# Sequence changes at a nanobody interface with an A/B barrel protein

The starting design is a 126-residue nanobody lying across the helices of its target, a stress-response A/B barrel domain-containing protein from Gammaproteobacteria.

Target sequence: MIRHFVFVKFKDSLSDADVAEMVRLFARMADEIDEVAAFEYGPNNSTEGLTKGLEHCFNLTFATVADRDAYLPHPKHEAFKDVFVPTIADVMVFDYEVAE

Starting nanobody: EVQLVESGGGLVQAGGSLRLFCAASGFDGFKRMIAWLRQAPGKRREWVADIINESQIFYADSVKDRFTISRDNAKNTVSLQMNSLKPEDTAIYFCARPGGSTFSTNPDDDENYDYWGQGTQVTVSS

The predicted pose of the binder on its target:
């Protein structure tokens, strides 16, 4: 099982409503791709001041490495990125395998 | 294939409450996003709320704190609890599934939805 984390800083030009819509579109993209087993999103609520400006976390779960690898070039993922990537100022991606 | 069927519409006085239901069939309901939209007389259809999963829920500002969307995965239904209803909430309410060939940043755009219910009328009298 693969956990795929995307930590995002949105451009300052986006309003809170714009950010909410990007979250909604991310969720829709994940819903439309059968290889995605689960989707979660949360804004940062840590008070330690250690986010490096990455205040938004998206988490996708894949049952297998093959599912994650099929997701990456998926046409719906590519179409979503065309709308999403212009809105972000910075991003960090972190994947790991869960035992079991 | 995919079918969405709304129910629970009716006539209610201002300040009253209604609960709408959307029954979904023809797809796995455990991860499918469902939206509610409405169309008032003479107006464009507008997005009201959606539920992505049990914990990821979004509301339009006009209904925030008055409407509650929820999901029952065992019954494959989504409901919209509408409280403190106003005459301006009078509309045909549709459930829809987000999807399609393009992504639009305007949630009101019909191109963002690939399946629609037939709609249920809500009328709020003053």
């Amino acid at each position: 099982m693969i956990r795929h984390f995307v930590f995002v800083k949105f451009k300052d030009s986006l309003s809170d409503a714009d950010v909410a819509e990007m979250v909604r579109l991310f969720a829709r993209m994940a819903d439309e791709i059968d290889e995605v087993a689960a989707f979660e999103y949360g804004p940062n609520n840590s008070t330690e001041g250690l986010t490096k400006g990455l205040e938004h976390c998206f988490n996708l779960t894949f049952a297998t490495v093959a599912d994650r690898d099929a997701y990456l070039p998926h046409p719906k993922h590519e179409a979503f990125k065309d709308v999403f990537v212009p809105t972000i100022a910075d991003v960090m991606v972190f994947d790991y395998e869960v035992a079991e | 294939e995919v079918q969405l069927v709304e129910s629970g519409g009716g006539l209610v006085q201002a300040g009253g409450s209604l609960r709408l239901f959307c029954a979904a069939s023809g797809f796995d309901g455990f991860k499918r996003m469902i939206a509610w939209l409405r169309q008032a007389p003479g107006k464009r259809r507008e997005w009201v709320a959606d539920i992505i999963n049990e914990s990821q829920i979004f509301y339009a500002d006009s209904v925030k704190d008055r409407f509650t969307i929820s999901r029952d995965n065992a019954k494959n239904t989504v409901s919209l609890q509408m409280n403190s209803l106003k005459p301006e909430d009078t509309a045909i309410y549709f459930c829809a599934r987000p999807g399609g060939s393009t992504f639009s940043t305007n949630p009101d755009d019909d191109e963002n939805y690939d399946y629609w219910g037939q709609g249920t009328q809500v009328t709020v009298s003053s």

Numbering runs sequentially along each chain, without an antibody scheme. Of the nanobody's binding loops, CDR1 meets target Asp31, while CDR2 covers target Arg24 and Ala27 and reaches the strand residue Phe39. CDR3 surrounds target Arg28 and sets its own Phe103 against target Met29, Ala79 and Phe80.

All structures and binding effects here are computed and would need confirming by experiment. Each step makes replacements in the best design so far, called the template, and is judged against it.

## Step 1: arginine 32 to histidine, threonine 102 to glutamine

This variant is predicted to bind worse and is set aside. Binder Arg32 and Thr102 make backbone hydrogen bonds to target Asp31 and Arg28, respectively. His32 only grazes Asp31, and Gln102 finds no lasting partner. Side chains can evidently influence backbone bonds, though either replacement could be responsible.

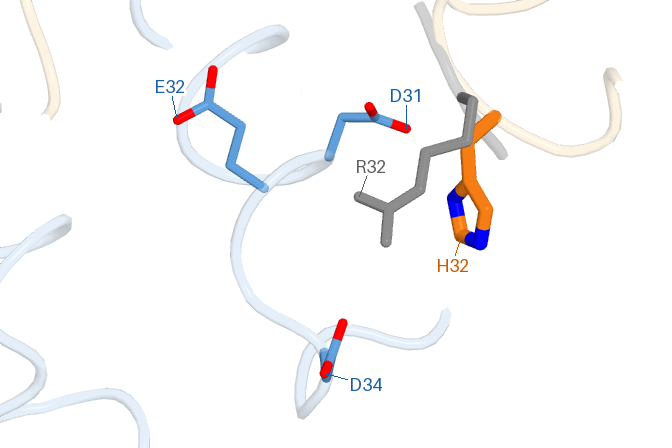
Arginine 32 (gray) to histidine (orange), with target Asp31, Glu32 and Asp34 in blue. The close-ups each come from a single predicted structure, whose polar contacts are dashed; only those that persist from model to model count as bonds in the text.

## Step 2: asparagine 53 to histidine, threonine 105 to leucine

These replacements leave the predicted interaction essentially undisturbed, so the template stays. Leu105 keeps threonine's contact with target Met22 and adds Val83, both suitably nonpolar. His53 loses asparagine's faint contact with target Phe39, which binder Ile52 also leaves. The effects may cancel, or each may be small.

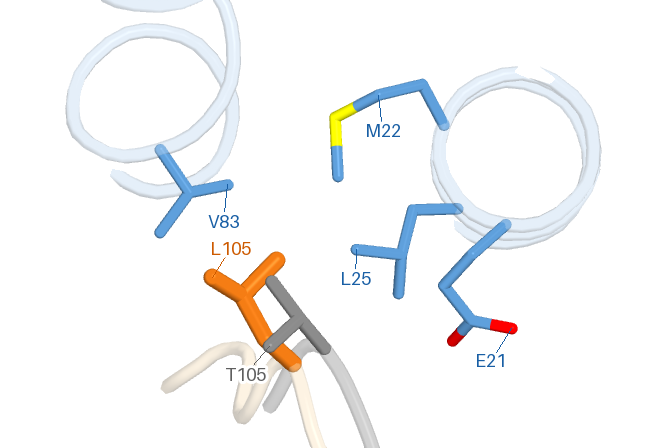
Threonine 105 to leucine, near target Met22, Leu25 and Val83.

## Step 3: glycine 99 to lysine

The effect of Lys99 on predicted binding is a large reduction, and glycine stays. The backbone bond to target Arg28 survives, but that to Glu32 disappears, as does binder Gly100's bond to target Lys76. Although lysine could complement a nearby acid, the loop probably needs glycine's small size or flexibility.

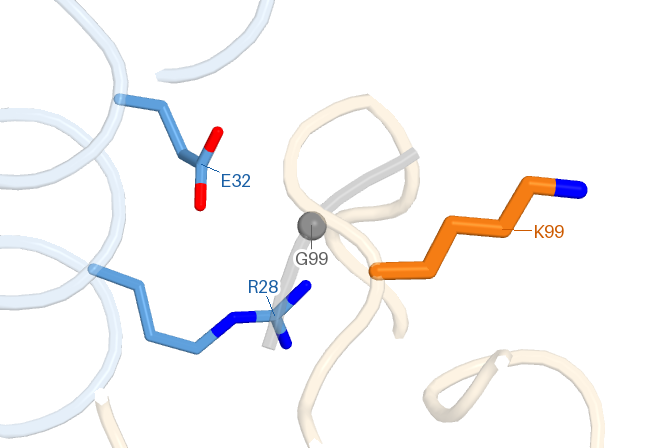
Glycine 99 to lysine, beside target Arg28 and Glu32.

## Step 4: asparagine 53 to methionine, glycine 100 to glutamine

This pair gives what is expected to be a better binder, and it becomes the template. Met53 lies against target Ala30, Asp31, Ala38 and Phe39, and makes a backbone hydrogen bond to Asp31. Gln100 gives up glycine's bond to target Lys76. The contacts suggest that methionine supplies the gain, but it is not tested alone.

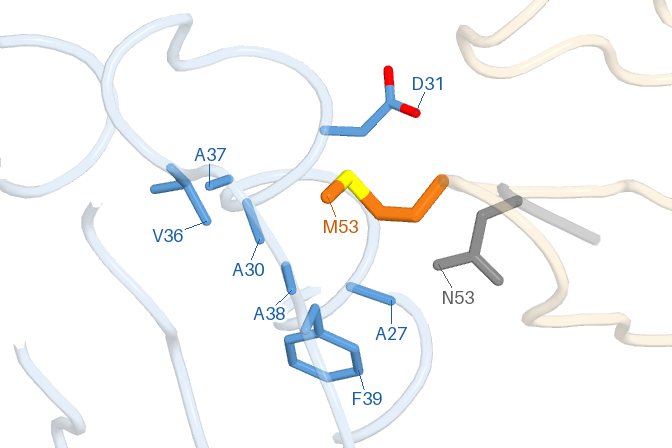
Asparagine 53 to methionine near target Ala30, Asp31, Ala38 and Phe39, with the old binder overlaid on the new pose.

## Step 5: isoleucine 52 to phenylalanine

For the Phe52 variant, modelled binding is far worse, and the template is kept. Isoleucine touches target Ala27, Arg28 and Asp31, whereas phenylalanine loses Arg28. The rigid ring may fit poorly against the helix, though this modest contact change hardly explains so large a drop.

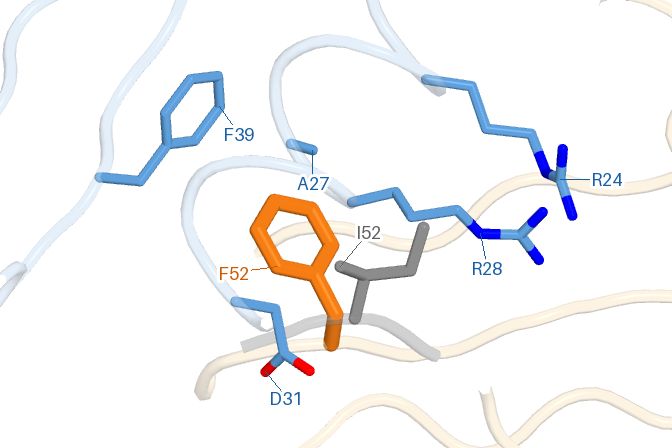
Isoleucine 52 to phenylalanine, facing target Ala27, Arg28 and Asp31.

## Step 6: isoleucine 52 to lysine, methionine 53 to aspartate

With these replacements the predicted interaction is reinforced, and both enter the template. Lys52 trades isoleucine's packing on target Ala27 and Arg28 for a salt bridge to Asp31. Asp53 keeps none of methionine's contacts. Meanwhile, binder Arg32 switches its salt bridge from target Asp34 to Asp31. Positive charges converging on that acid plausibly outweigh the lost packing, although the two replacements cannot be separated.

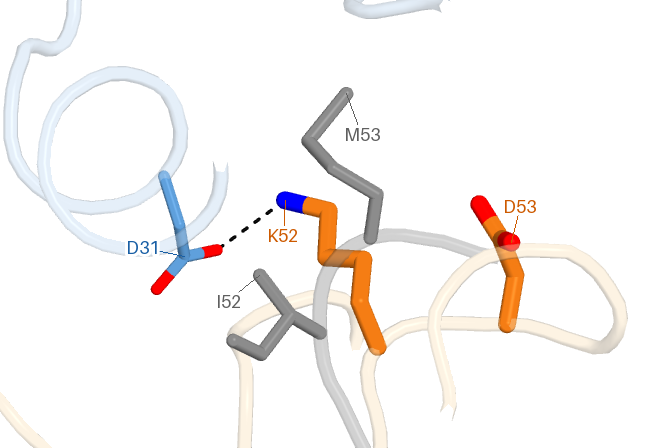
Isoleucine 52 to lysine and methionine 53 to aspartate near target Asp31, with the old binder overlaid on the new pose.

## Step 7: glutamine 56 to leucine

Judged against the template, Leu56 reduces predicted binding and is dropped. Both side chains rest on target Phe39, so the contacts leave the result unexplained. Glutamine's ability to form hydrogen bonds may matter beside this strand.

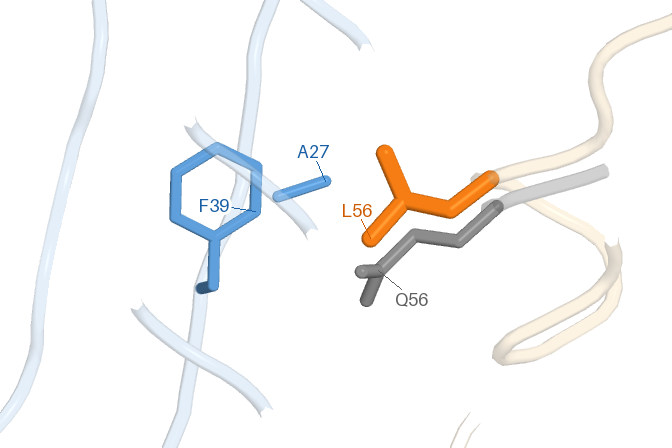
Glutamine 56 to leucine, beside target Ala27 and Phe39.

## Step 8: arginine 32 to leucine, glutamine 100 to leucine

The double leucine variant is expected to be a far worse binder and is discarded. In the template, Arg32 holds target Asp31 through packing, a salt bridge and a hydrogen bond to its backbone, while Gln100's backbone now bonds to target Lys76. The variant cannot be placed reliably, so its contacts are unknown. Removing arginine's charge is one plausible cause.

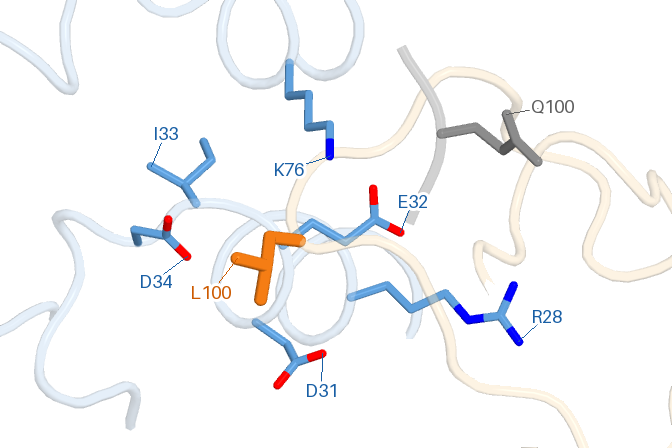
Glutamine 100 to leucine near target Glu32 and Lys76, with the variant overlaid on the earlier design's pose.

## Step 9: lysine 52 to arginine

The Arg52 variant is computed to bind far worse, so lysine stays. Both residues form the salt bridge to target Asp31, but their neighbours differ. Binder Asp50 loses its salt bridge to target Arg28, and binder Arg32 and Met33 lose packing on target Asp31 and Ala27, respectively. Arginine's broader tip may crowd the site despite carrying the same charge.

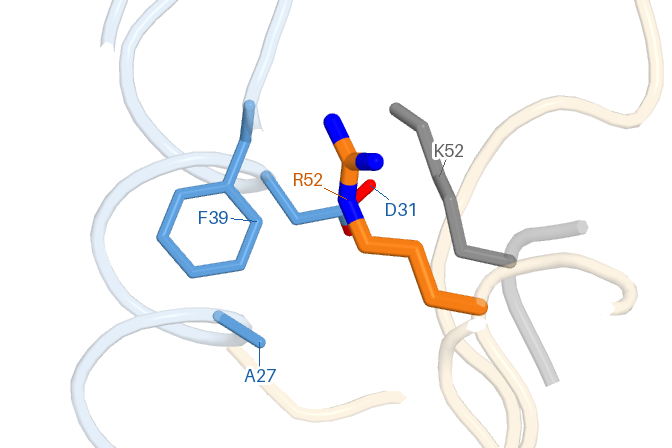
Lysine 52 to arginine, near target Ala27, Asp31 and Phe39.

## Step 10: tyrosine 113 to tryptophan

Trp113 severely undermines the predicted interaction and is not kept. Tyrosine both leans on target Arg28 and hydrogen-bonds to it, whereas the variant yields no trustworthy bound arrangement. Tryptophan is larger and lacks the hydroxyl that can accept a bond from arginine, and either difference could matter.

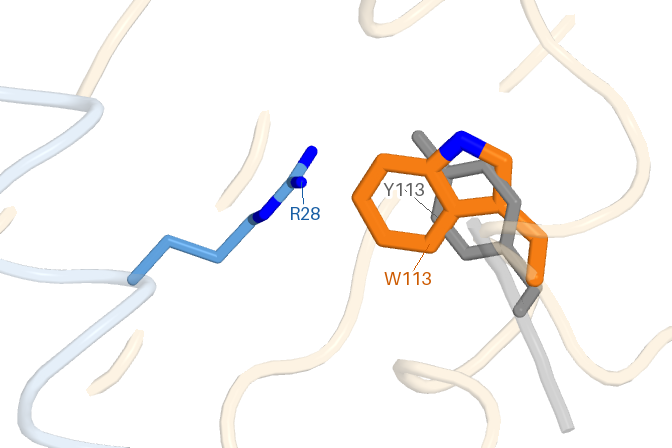
Tyrosine 113 to tryptophan, beside target Arg28.

## Step 11: glutamine 100 to glycine

The effect of restoring Gly100 is an improvement in predicted binding, and this variant becomes the template. Either residue bonds to target Lys76 through its backbone, so that bond needs no side chain. Binder Phe103 gains target Glu32 and Lys76, and binder Thr105 gains a backbone bond to target Arg24, although binder Asp50 loses its salt bridge there. Glycine probably lets CDR3 settle more closely.

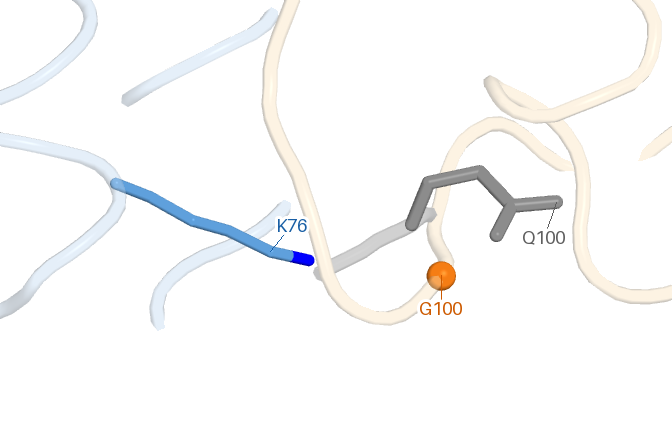
Glutamine 100 to glycine, beside target Lys76.

## Step 12: methionine 33 to tyrosine, proline 107 to isoleucine

The prediction for this pair is a far worse binder, and neither is retained. Tyr33 keeps target Ala27 and Asp31 but loses methionine's contact with Arg28 and its backbone bond to Asp31. Ile107 adds target Arg28 to proline's contact with Arg24, yet binder Thr105 loses its bond to Arg24. Methionine's pliability, proline's rigidity or both may be needed.

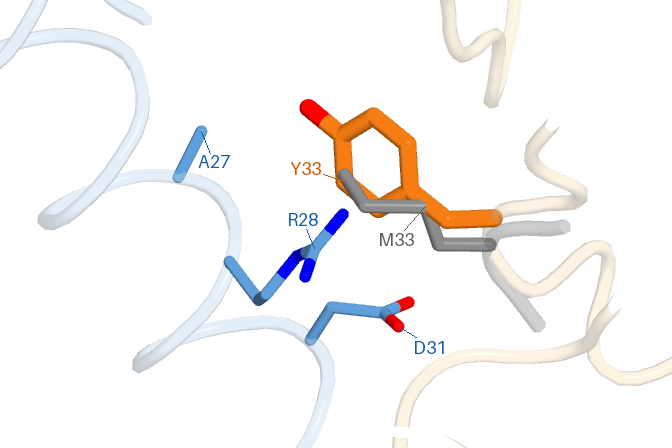
Methionine 33 to tyrosine, facing target Ala27, Arg28 and Asp31.

## Step 13: glutamine 56 to alanine, phenylalanine 58 to aspartate

For this variant, predicted binding is far worse, and the template stands. Gln56 now hydrogen-bonds to the backbone of target Phe39, while Phe58 covers target Val23, Arg24 and Ala27. No dependable model of the variant complex emerges. Alanine lacks glutamine's amide and aspartate is a poor cover for nonpolar surface, so both may contribute.

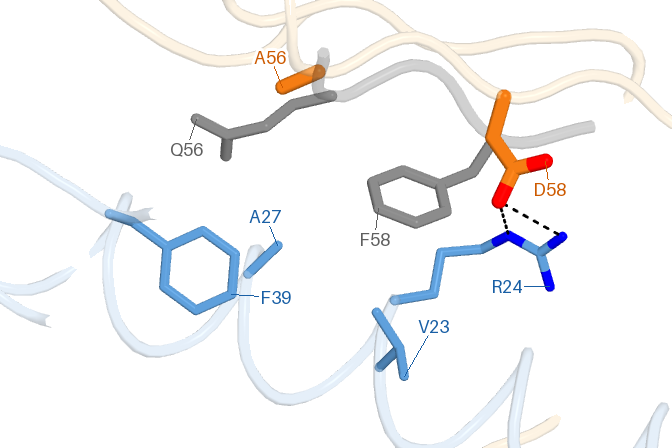
Glutamine 56 to alanine and phenylalanine 58 to aspartate, near target Val23, Arg24, Ala27 and Phe39.

## Step 14: arginine 32 to leucine, threonine 102 to leucine

These replacements greatly weaken the computed interaction and are discarded. Thr102 only brushes target Glu32 and Lys76, whereas Arg32 is closely engaged with target Asp31. The variant's placement is uncertain, as in step 8. Sharing Leu32 points to the lost arginine, although each variant carries a second replacement.

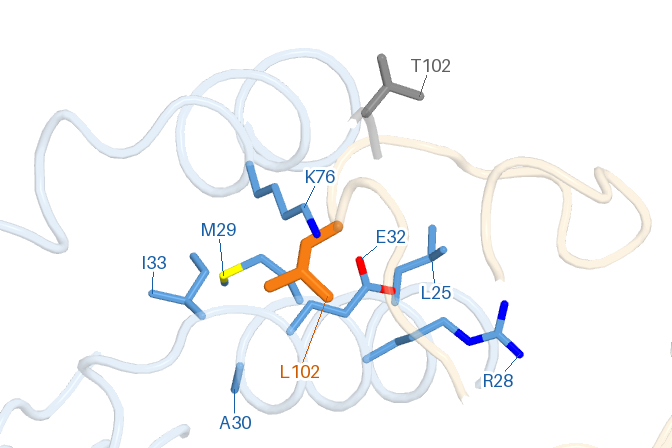
Threonine 102 to leucine near target Arg28, Glu32 and Lys76, with the variant overlaid on the earlier design's pose.

## Step 15: asparagine 112 to tyrosine

Relative to the template, Tyr112 lowers predicted binding, so asparagine stays. Asparagine skims target Arg28 and Glu32, while tyrosine presses against Arg28. However, binder Phe103 leaves target Leu25, and binder Thr105 loses its bond to target Arg24. The added ring seems to cost CDR3 some of its fit elsewhere.

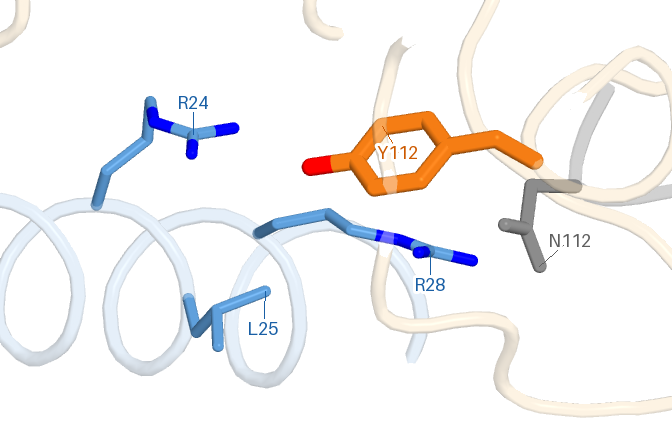
Asparagine 112 to tyrosine, near target Arg24, Leu25 and Arg28.

## Step 16: glycine 99 to tyrosine

Tyr99 is expected to make a worse binder and is not adopted. Glycine now has only marginal contact with target Glu32 and Lys76. Tyrosine lies against Glu32 and hydrogen-bonds to target Asp34, but binder Arg32 shifts its salt bridge from target Asp31 to Asp34. As with lysine, a large side chain here appears to disturb its neighbours.

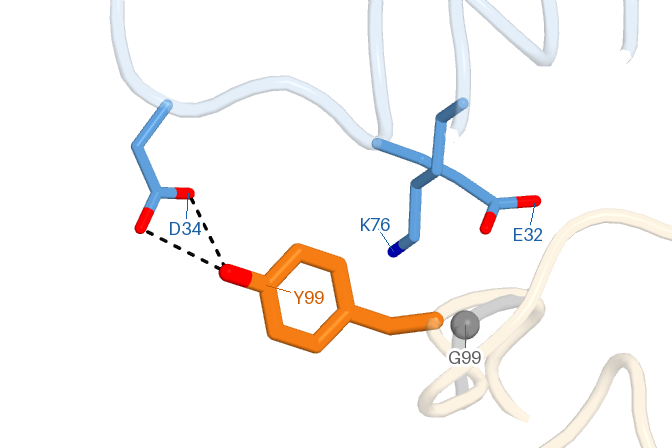
Glycine 99 to tyrosine, near target Glu32, Asp34 and Lys76.

## What this target wants from a binder

The best design is the template from step 11, predicted to bind far better than the start. It differs only by isoleucine 52 to lysine and asparagine 53 to aspartate.

Final nanobody: EVQLVESGGGLVQAGGSLRLFCAASGFDGFKRMIAWLRQAPGKRREWVADIKDESQIFYADSVKDRFTISRDNAKNTVSLQMNSLKPEDTAIYFCARPGGSTFSTNPDDDENYDYWGQGTQVTVSS

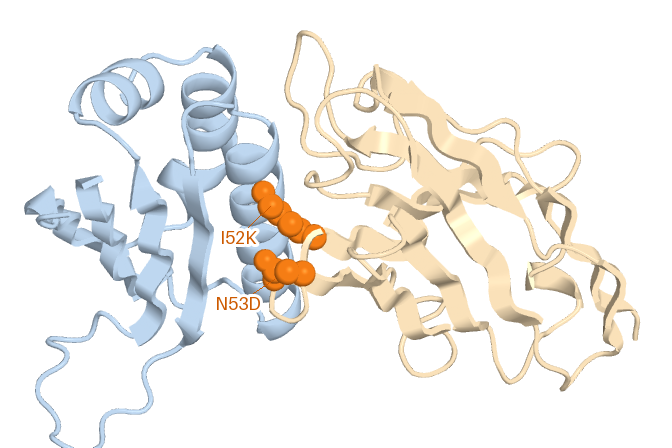
The final complex, with the target pale blue, the binder pale orange and the side chains that differ from the start as orange spheres.

The predictions favor positive charge around target Asp31, supplied by binder Arg32 and specifically lysine at 52, with flexible Met33 alongside. Binder Asp53 accompanies Lys52 but has no steady contact of its own. Target Arg28 takes complementary partners: a salt bridge from binder Asp50 and a hydrogen bond from binder Tyr113.

Aromatic rings carry much of the modelled packing. Binder Phe58 covers target Val23, Arg24 and Ala27, binder Trp47 meets Arg24, and binder Phe103 spans the helical surface from target Leu25 and Met29 to Ala79 and Phe80. The roles of Trp47, Asp50 and Phe103 rest on contacts alone, since none is replaced. The predictions also favor polar glutamine at binder position 56, beside the target's strand, and glycine at 99 and 100.

They disfavor extra bulk at binder positions 99, 100, 112 and 113, phenylalanine or arginine at 52, and the paired replacements that remove Arg32, Met33 or Phe58. On this surface, a new contact tends not to pay when it unsettles those around it.